Engineer: An arginine sits on a loop at the binding site, in a neighbourhood rich in tyrosines. The target is a leucine-rich repeat protein from Vibrio, possibly just one domain, and the binder is a nanobody.

Target: MTTHTLEVNDVKFDKETGTILSYEADYRDIEIPSHFDNVEVRTIGRNAFCHNCITNIILPNTLQRLEYGALSMNFITHIVVPESVEFIGEYALYMEDAEI

Starting nanobody: QVQLVESGGGLVQAGDSLTLSCAASGRGFRFYDFGWFRQHPGKEREFVASITSDDGRTYYADSVKGRFTISRDDVKNMVYLQMNSLKPEDTAVYYCAADLGRDSDDPRREYEYWGQGTQVTVSS

Predicted complex (target, then binder):
């Protein structure tokens, strides 16, 4: 069992801003590479990985922003946020809604 | 999985007001955009209003601007449509819809989850 390094077709990726807009695959133990098609991955967009049953995610050292809900509603218990990250949006790392 | 149940429809007279409610169940209400759509007899479903996750921006169809107001309550997991100055042409089945708030600038997009609908009938 190995961590899957994402490829560009595993996501919707905005090459103009370096933003992952949506996760399109079903791997649960993943690594986000520093680049897709020679464009740096700089932002994980709003709710981009929300509700994907992810158990482990490795973030690239190019990452600057985690937007609202970016990694929310998964099963991540330990995450290293790279020093490059300068903004963490509300609920970006929120995993469980106790009301449910 | 998000389940949506509309209520509050009924028979009213032109000029009346009515509030529709949409109860949402499932995890992560705060991450969803919600919309109201309606379907007139023999017509395709049309956009009425939407409200985004996070910042609560609202969008309205031109035919309802100034008369209808969408709102959400993230504590009670409720979405509302306040309909004022109702006209007979507002007669339709009204549907609540939900979709994860990734592309919230496209309020007319195809939403993932839909309720059963509630009938609103406005008599002259």
């Amino acid at each position: 069992m190995t961590t899957h390094t994402l490829e560009v077709n595993d996501v919707k990726f905005d090459k103009e801003t370096g933003t992952i807009l949506s996760y399109e695959a079903d791997y649960r133990d993943i690594e986000i590479p520093s680049h897709f098609d020679n464009v740096e991955v700089r932002t994980i967009g709003r709710n981009a990985f929300c509700h994907n049953c992810i158990t482990n995610i490795i973030l690239p050292n190019t990452l600057q922003r985690l937007e609202y809900g970016a990694l929310s509603m998964n099963f991540i218990t330990h995450i290293v946020v790279p020093e490059s990250v300068e903004f963490i949006g509300e609920y970006a790392l929120y995993m469980e809604d106790a009301e449910i | 999985q998000v389940q949506l149940v509309e209520s509050g429809g009924g028979l009213v007279q032109a000029g009346d007001s009515l509030t529709l409610s949409c109860a949402a169940s499932g995890r992560g209400f705060r991450f969803y955009d919600f919309g109201w759509f309606r379907q007139h007899p023999g017509k395709e479903r049309e956009f009425v209003a939407s409200i985004t996750s996070d910042d609560g921006r609202t969008y309205y169809a031109d035919s309802v601007k100034g008369r209808f107001t969408i709102s959400r309550d993230d504590v009670k997991n409720m979405v509302y449509l306040q309909m004022n100055s109702l006209k007979p042409e507002d007669t339709a089945v009204y549907y609540c819809a939900a979709d994860l708030g990734r592309d919230s600038d496209d309020p007319r997009r195809e939403y993932e989850y839909w309720g059963q609908g509630t009938q609103v009938t406005v008599s002259s």

Analyst: All structures and outcomes here are computed, so they are predictions and not measurements. Numbering runs sequentially along each chain. Every candidate carries swaps in the nanobody and is compared with the incumbent, the best design so far.

Engineer: Should I expect valine in place of Phe31 to leave binding intact, or change it?

Analyst: Change it, much for the worse, by prediction. This CDR1 phenylalanine packs against the target's Asn47, Cys50, Tyr68, Gly69, Ser72, Met73, Tyr91 and Tyr94. Valine keeps the backbone hydrogen bond to Asn47 but packs only against Cys50. It seems too short to fill this largely nonpolar pocket.

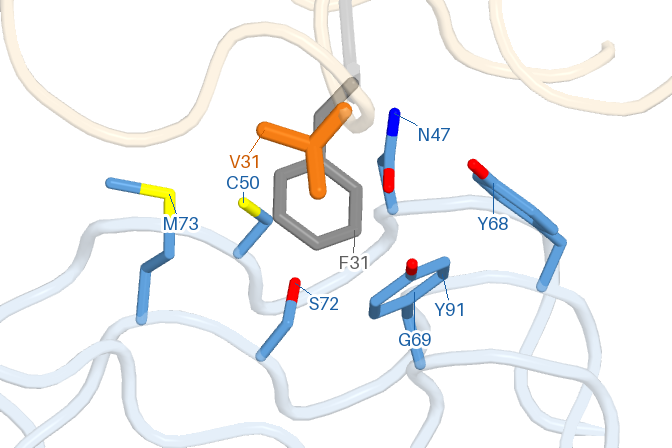
Valine in place of Phe31 near Cys50, Tyr68 and Met73, with the old side chain gray, the new one orange and target residues blue. Dashes in these pictures mark polar contacts in a single prediction; the discussion ignores those that don't recur across predictions.

Engineer: What's the verdict on lysine in place of Arg102?

Analyst: Favourable: predicted binding improves, and this becomes the incumbent. In CDR3, arginine hydrogen-bonds to the target's backbone at Asn47 and Cys50. Lysine instead bonds to Ser22, makes a backbone hydrogen bond with Arg46, and rests against Asn47 and Ala48. Both are positive, so the slimmer tip may simply fit better.

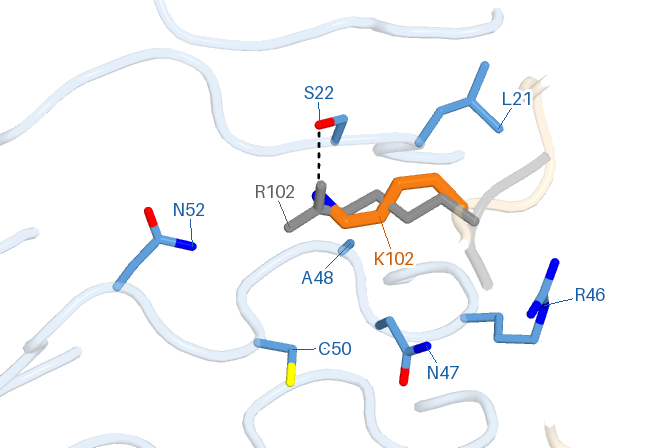
Lysine in place of Arg102, with the target's Ser22, Arg46, Asn47 and Ala48.

Engineer: Would tyrosine in place of Phe31, with glycine in place of Tyr32, be considered affinity-maturing?

Analyst: No, predicted affinity erodes sharply, and no reliable binding arrangement emerges. The added hydroxyl may crowd the pocket. Tyr32 only grazes the target's His51, but glycine could loosen CDR1. Either swap could be responsible.

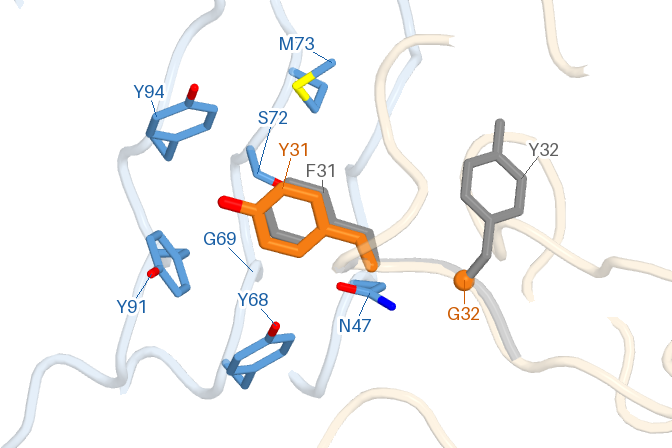
Tyrosine in place of Phe31 and glycine in place of Tyr32, overlaid on the incumbent's pose near the target's Tyr68, Met73 and Tyr94.

Engineer: Does serine in place of Phe31, with methionine in place of Leu100, improve binding?

Analyst: No, predicted binding is far worse, with no dependable placement on the target. The pocket loses its ring, and CDR3 loses the leucine lying against the target's Cys50 and His51. This pair alone can't apportion the blame.

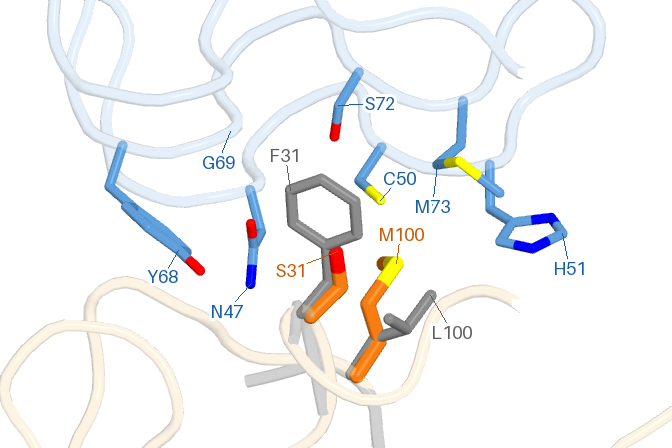
Serine in place of Phe31 and methionine in place of Leu100, overlaid on the incumbent's pose near the target's Cys50, His51 and Tyr68.

Engineer: Should I expect serine in place of Phe31, by itself, to change binding?

Analyst: Yes, greatly for the worse in the model, again without a trustworthy pose. A small polar side chain presumably can't replace the ring's packing. This swap suffices to explain the previous loss, leaving methionine's effect unknown.

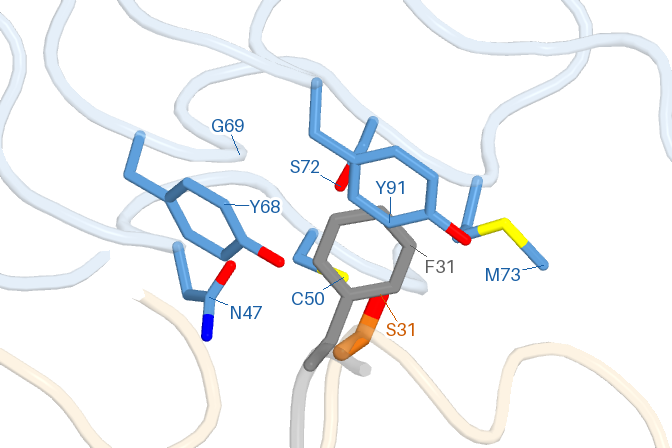
Serine in place of Phe31, with the target's Cys50, Tyr68, Met73 and Tyr91.

Engineer: What's the verdict on glycine in place of Asp103?

Analyst: Favourable: computed binding improves, giving a new incumbent. Yet this CDR3 aspartate has a salt bridge and a hydrogen bond to the target's Arg46, while glycine just brushes Leu21 and Arg46. The binder's Ser53 gains a backbone hydrogen bond to the target's Tyr68, but Gly101 loses its bond to Asn47, and Lys102 its bond to Ser22. The contacts don't explain the gain; perhaps glycine relieves loop strain.

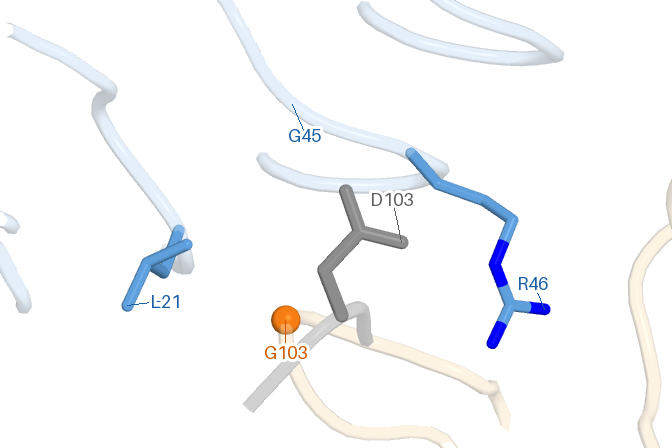
Glycine in place of Asp103, with the target's Leu21 and Arg46.

Engineer: Would serine in place of Gly101 count as affinity-maturing?

Analyst: No, modelled affinity falls steeply. Glycine's backbone bonds to the target's Arg46, and serine bonds to both Arg46 and Asn47. Elsewhere, though, the binder's Asp33 loses its salt bridge to Arg46, Ser53 its bond to Tyr68, and Leu100 its packing on Cys50. Even a small side chain here seems to displace its neighbours.

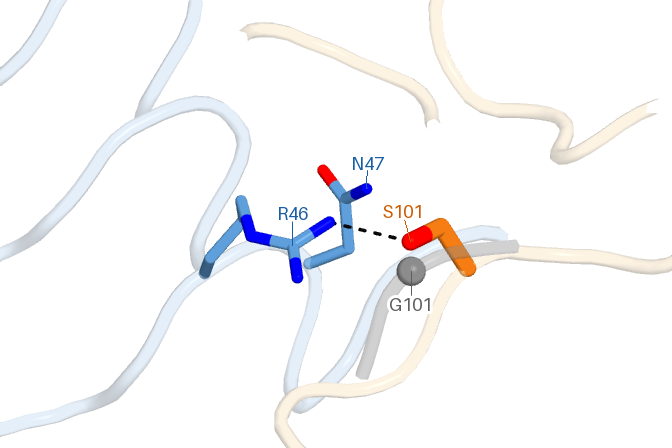
Serine in place of Gly101, with the target's Arg46 and Asn47.

Engineer: Does phenylalanine in place of Asp105 improve binding?

Analyst: No, it makes predicted binding worse. Either CDR3 residue hardly reaches the target's Arg46, and the binder's Gly101 and Gly103 actually gain backbone hydrogen bonds. Contacts don't account for this loss, though removing a negative charge near an arginine might.

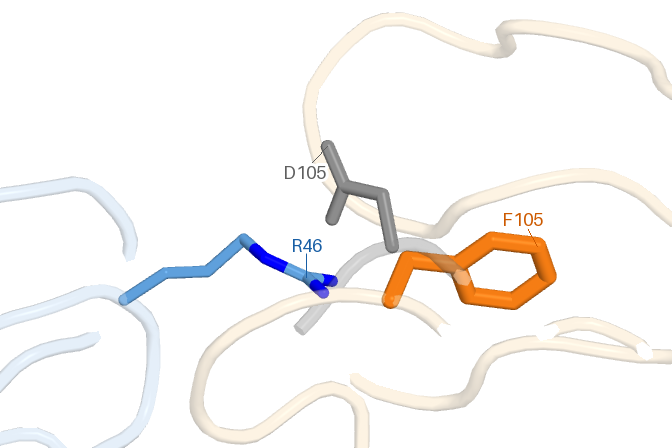
Phenylalanine in place of Asp105, with the target's Arg46.

Engineer: Should I expect arginine in place of Thr52, with glycine in place of Ser104, to leave binding intact?

Analyst: Expect a change for the better; this pair is the new incumbent. Thr52 in CDR2 has no steady contact, and arginine brings a like charge near the target's Arg46, while the binder's Arg57 leaves that vicinity. Position 104 loses its faint touch on Arg46. Gly101 trades its bond to Arg46 for one to the target's Asn47, and Lys102 regains Ser22. CDR3 may sit better, but neither swap can be credited alone.

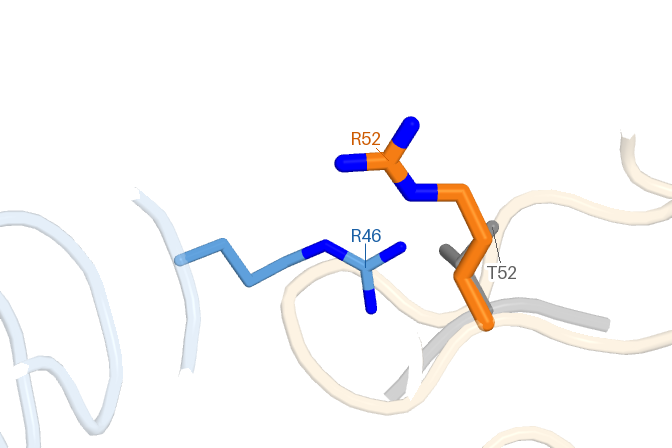
Arginine in place of Thr52, with the target's Arg46.

Engineer: What's the verdict on methionine in place of Arg30?

Analyst: Neutral. Predicted binding is about the same, so the incumbent stays. Methionine preserves this CDR1 position's backbone hydrogen bond to the target's Tyr68 and its packing against Tyr91. The hydrogen bond to Tyr94 goes, apparently at little cost.

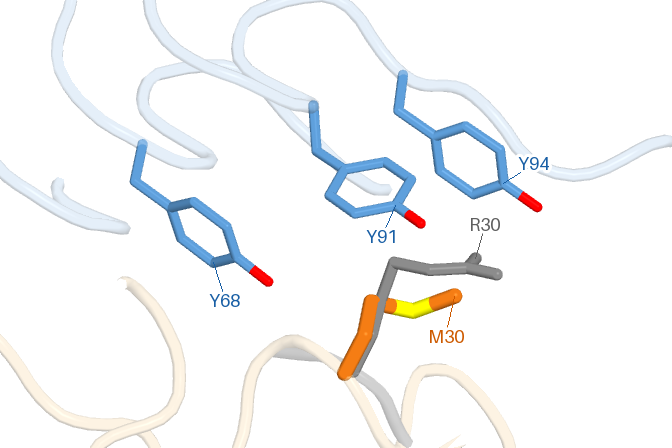
Methionine in place of Arg30, with the target's Tyr68, Tyr91 and Tyr94.

Engineer: Would alanine in place of Lys102 be an affinity-maturing change?

Analyst: No, it severely erodes computed affinity. Lysine hydrogen-bonds to the target's Ser22 and lies along Ser22 and Asn47. Alanine offers only a backbone bond to Arg46, suggesting this position needs length and a polar tip.

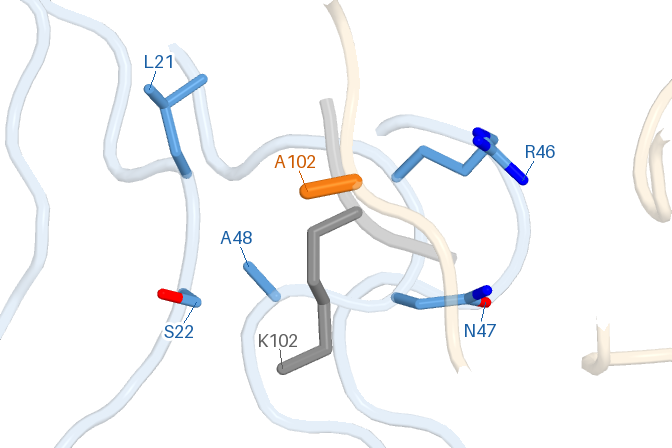
Alanine in place of Lys102, with the target's Ser22, Arg46 and Asn47.

Engineer: Does tryptophan in place of Asp33 improve binding?

Analyst: No, predicted binding is much worse, and the nanobody finds no convincing pose. This CDR1 aspartate forms a salt bridge with the target's Arg46. Tryptophan removes the charge and adds considerable bulk, and either could hurt.

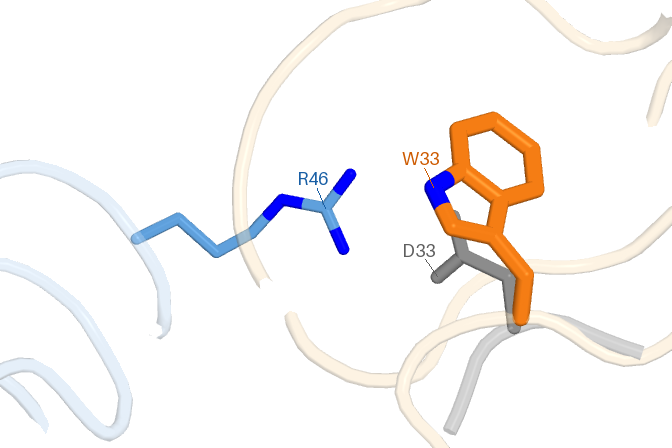
Tryptophan in place of Asp33, overlaid on the incumbent's pose beside the target's Arg46.

Engineer: Should I expect leucine in place of Arg30 to leave binding intact, or change it?

Analyst: Leave it roughly intact, in the model, without displacing the incumbent. Like methionine, leucine gives up the target's Tyr94 but holds Tyr68 and Tyr91. Arginine's hydrocarbon stem probably matters more here than its charge.

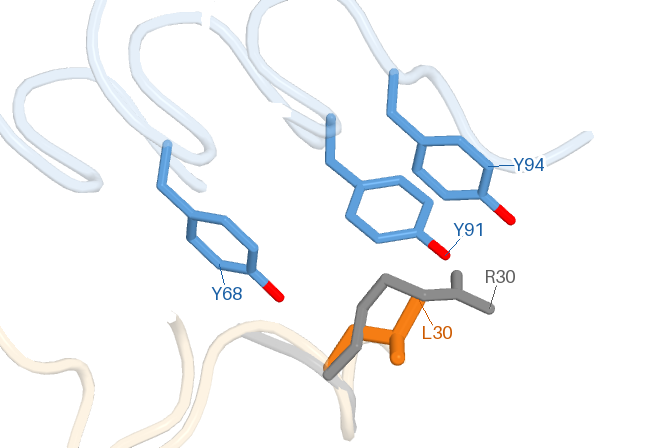
Leucine in place of Arg30, with the target's Tyr68, Tyr91 and Tyr94.

Engineer: What's the verdict on glutamate in place of Tyr32, with methionine in place of Asp33?

Analyst: Very unfavourable, with far weaker predicted binding and no credible pose. Methionine cannot replace the salt bridge to the target's Arg46, and an acid next door, where tyrosine skims His51, brings no rescue. That fits a need for Asp33, though the swaps aren't separated.

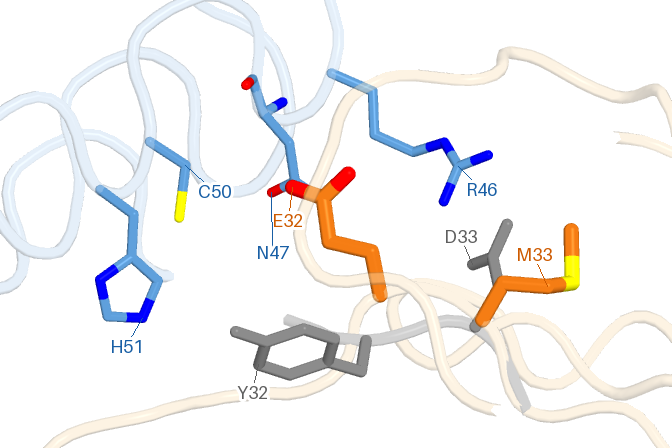
Glutamate in place of Tyr32 and methionine in place of Asp33, overlaid on the incumbent's pose near the target's Arg46 and His51.

Engineer: Would tyrosine in place of Arg30 mature affinity?

Analyst: No, expected affinity drops a long way. The backbone bond to the target's Tyr68 survives, but the Tyr91 packing and Tyr94 bond go. CDR3's contacts shift too, losing hydrogen bonds to Asn47 and Ser22 and gaining others to Cys50 and Leu21. A rigid ring seems unable to lie against Tyr91 as the aliphatic chains do.

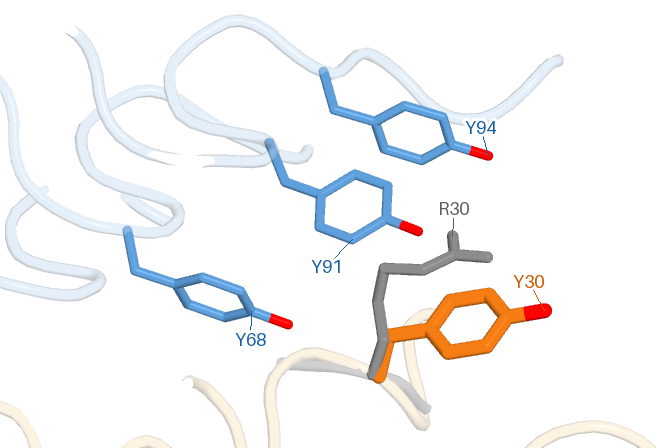
Tyrosine in place of Arg30, with the target's Tyr68, Tyr91 and Tyr94.

Engineer: Does arginine in place of Ser53 improve binding?

Analyst: No, modelled binding is far worse. This CDR2 serine hydrogen-bonds to the target's Arg46 and, through the backbone, to Tyr68. Arginine packs against both but loses those bonds and sets positive charge beside Arg46. The binder's Asp33 salt bridge disappears too, despite new contacts elsewhere. Crowding and repulsion are both plausible causes.

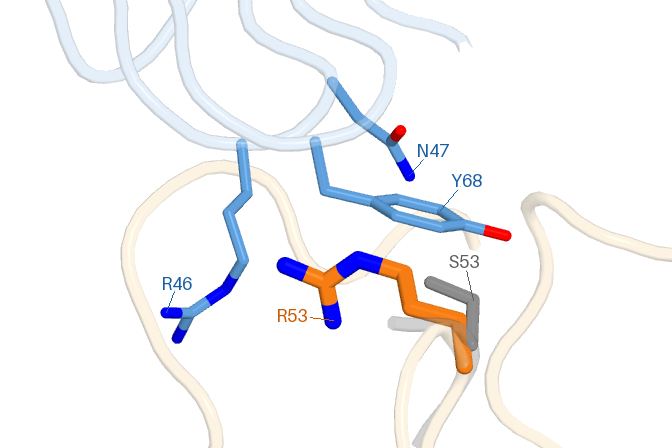
Arginine in place of Ser53, with the target's Arg46, Asn47 and Tyr68.

Engineer: Should I expect leucine in place of Phe31 to change binding?

Analyst: Yes, for the worse, though the predicted loss is not drastic. Leucine keeps the backbone bond to the target's Asn47 and packs against Ser72, Met73 and Tyr91, but misses Cys50, Tyr68, Gly69 and Tyr94. It appears to fill only part of the ring's space.

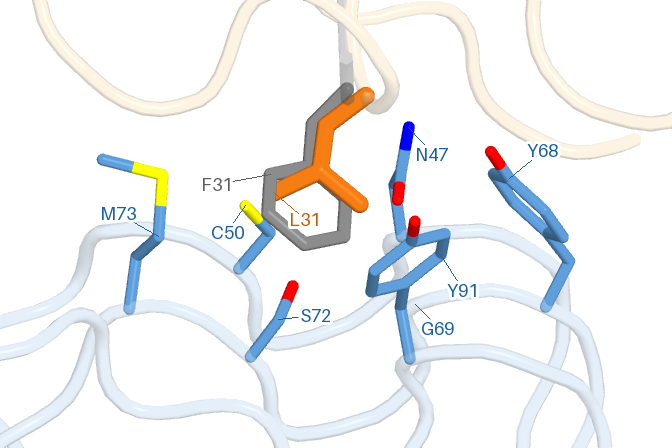
Leucine in place of Phe31, with the target's Tyr68, Ser72, Met73 and Tyr91.

Engineer: What's the verdict on threonine in place of Tyr32, with aspartate in place of Ser53?

Analyst: Strongly unfavourable for predicted binding. Aspartate gains a salt bridge to the target's Arg46, but the backbone bonds to Tyr68 from binder positions 53 and 30 both vanish. Threonine also loses the light touch on His51. Losing Tyr68 may outweigh the new charge pair, but either swap could cause that.

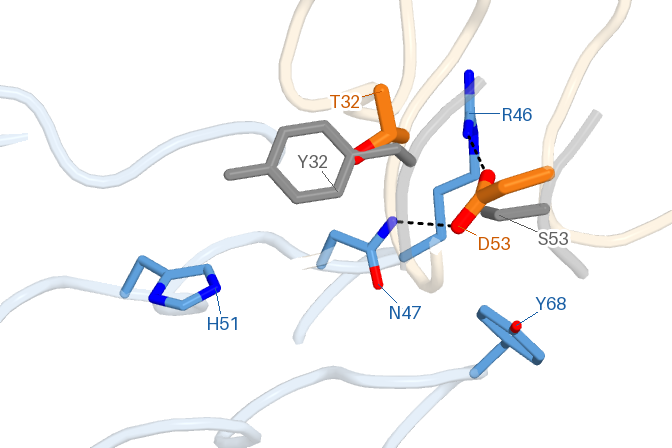
Threonine in place of Tyr32 and aspartate in place of Ser53, with the target's Arg46, His51 and Tyr68.

Engineer: Would proline in place of Gly101 be affinity-maturing?

Analyst: No, computed affinity erodes badly. Proline retains the backbone bond to the target's Asn47 and packs against Arg46. But the binder's Lys102 loses its Ser22 bond and Asn47 packing, bonding to Asn47's backbone instead. As with serine, replacing glycine seems to disturb the surrounding fit.

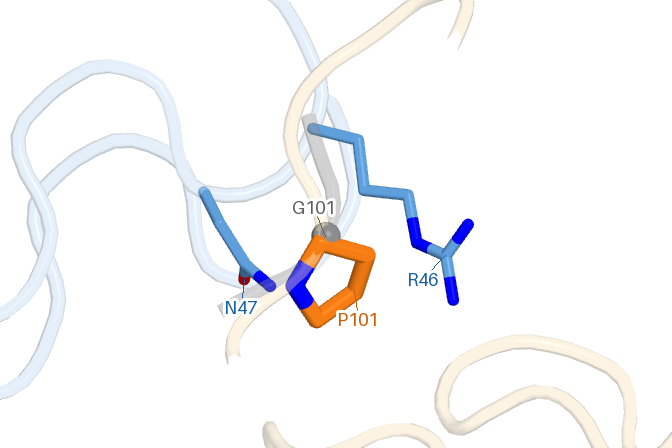
Proline in place of Gly101, with the target's Arg46 and Asn47.

Engineer: Which design comes out best overall?

Analyst: The one with lysine in place of Arg102, glycine in place of Asp103, arginine in place of Thr52 and glycine in place of Ser104. Its predicted binding is far better than the starting nanobody's, and its interface is modelled with confidence.

Sequence: QVQLVESGGGLVQAGDSLTLSCAASGRGFRFYDFGWFRQHPGKEREFVASIRSDDGRTYYADSVKGRFTISRDDVKNMVYLQMNSLKPEDTAVYYCAADLGKGGDDPRREYEYWGQGTQVTVSS

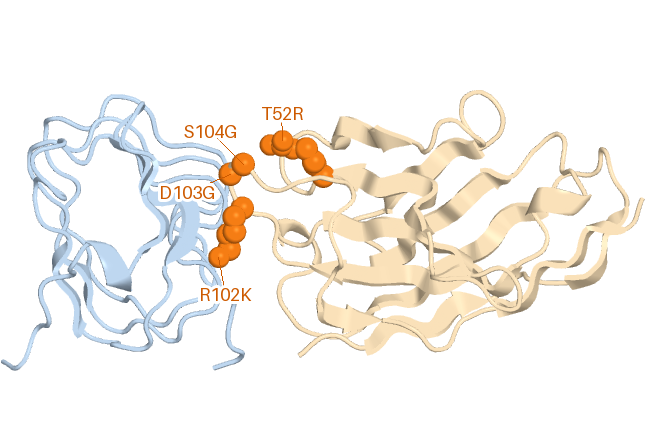
The whole final complex, with the target pale blue, the binder pale orange and side chains that differ from the start as orange spheres.

Engineer: So what does this target want from a binder?

Analyst: The predictions favour phenylalanine at binder position 31, filling the pocket around the target's Tyr68, Met73 and Tyr91. At position 30, they favour a chain that can lie against Tyr91: arginine, methionine or leucine, but not tyrosine.

Around the target's Arg46, they favour the binder's Asp33 for a salt bridge and small, polar Ser53 for hydrogen bonding. Asp54 forms another salt bridge there, though it is untested. In CDR3, they favour glycine at 101 and 103, lysine at 102 reaching the target's Ser22, and retaining Asp105, with Leu100 covering the target's Cys50 and His51. Arg52 and Gly104 are supported only as a pair.

They count against shrinking binder positions 31 or 102, adding bulk at 33, 53 or 101, and trusting charge alone: a salt bridge to Arg46 can go while predicted binding improves, or appear while it worsens.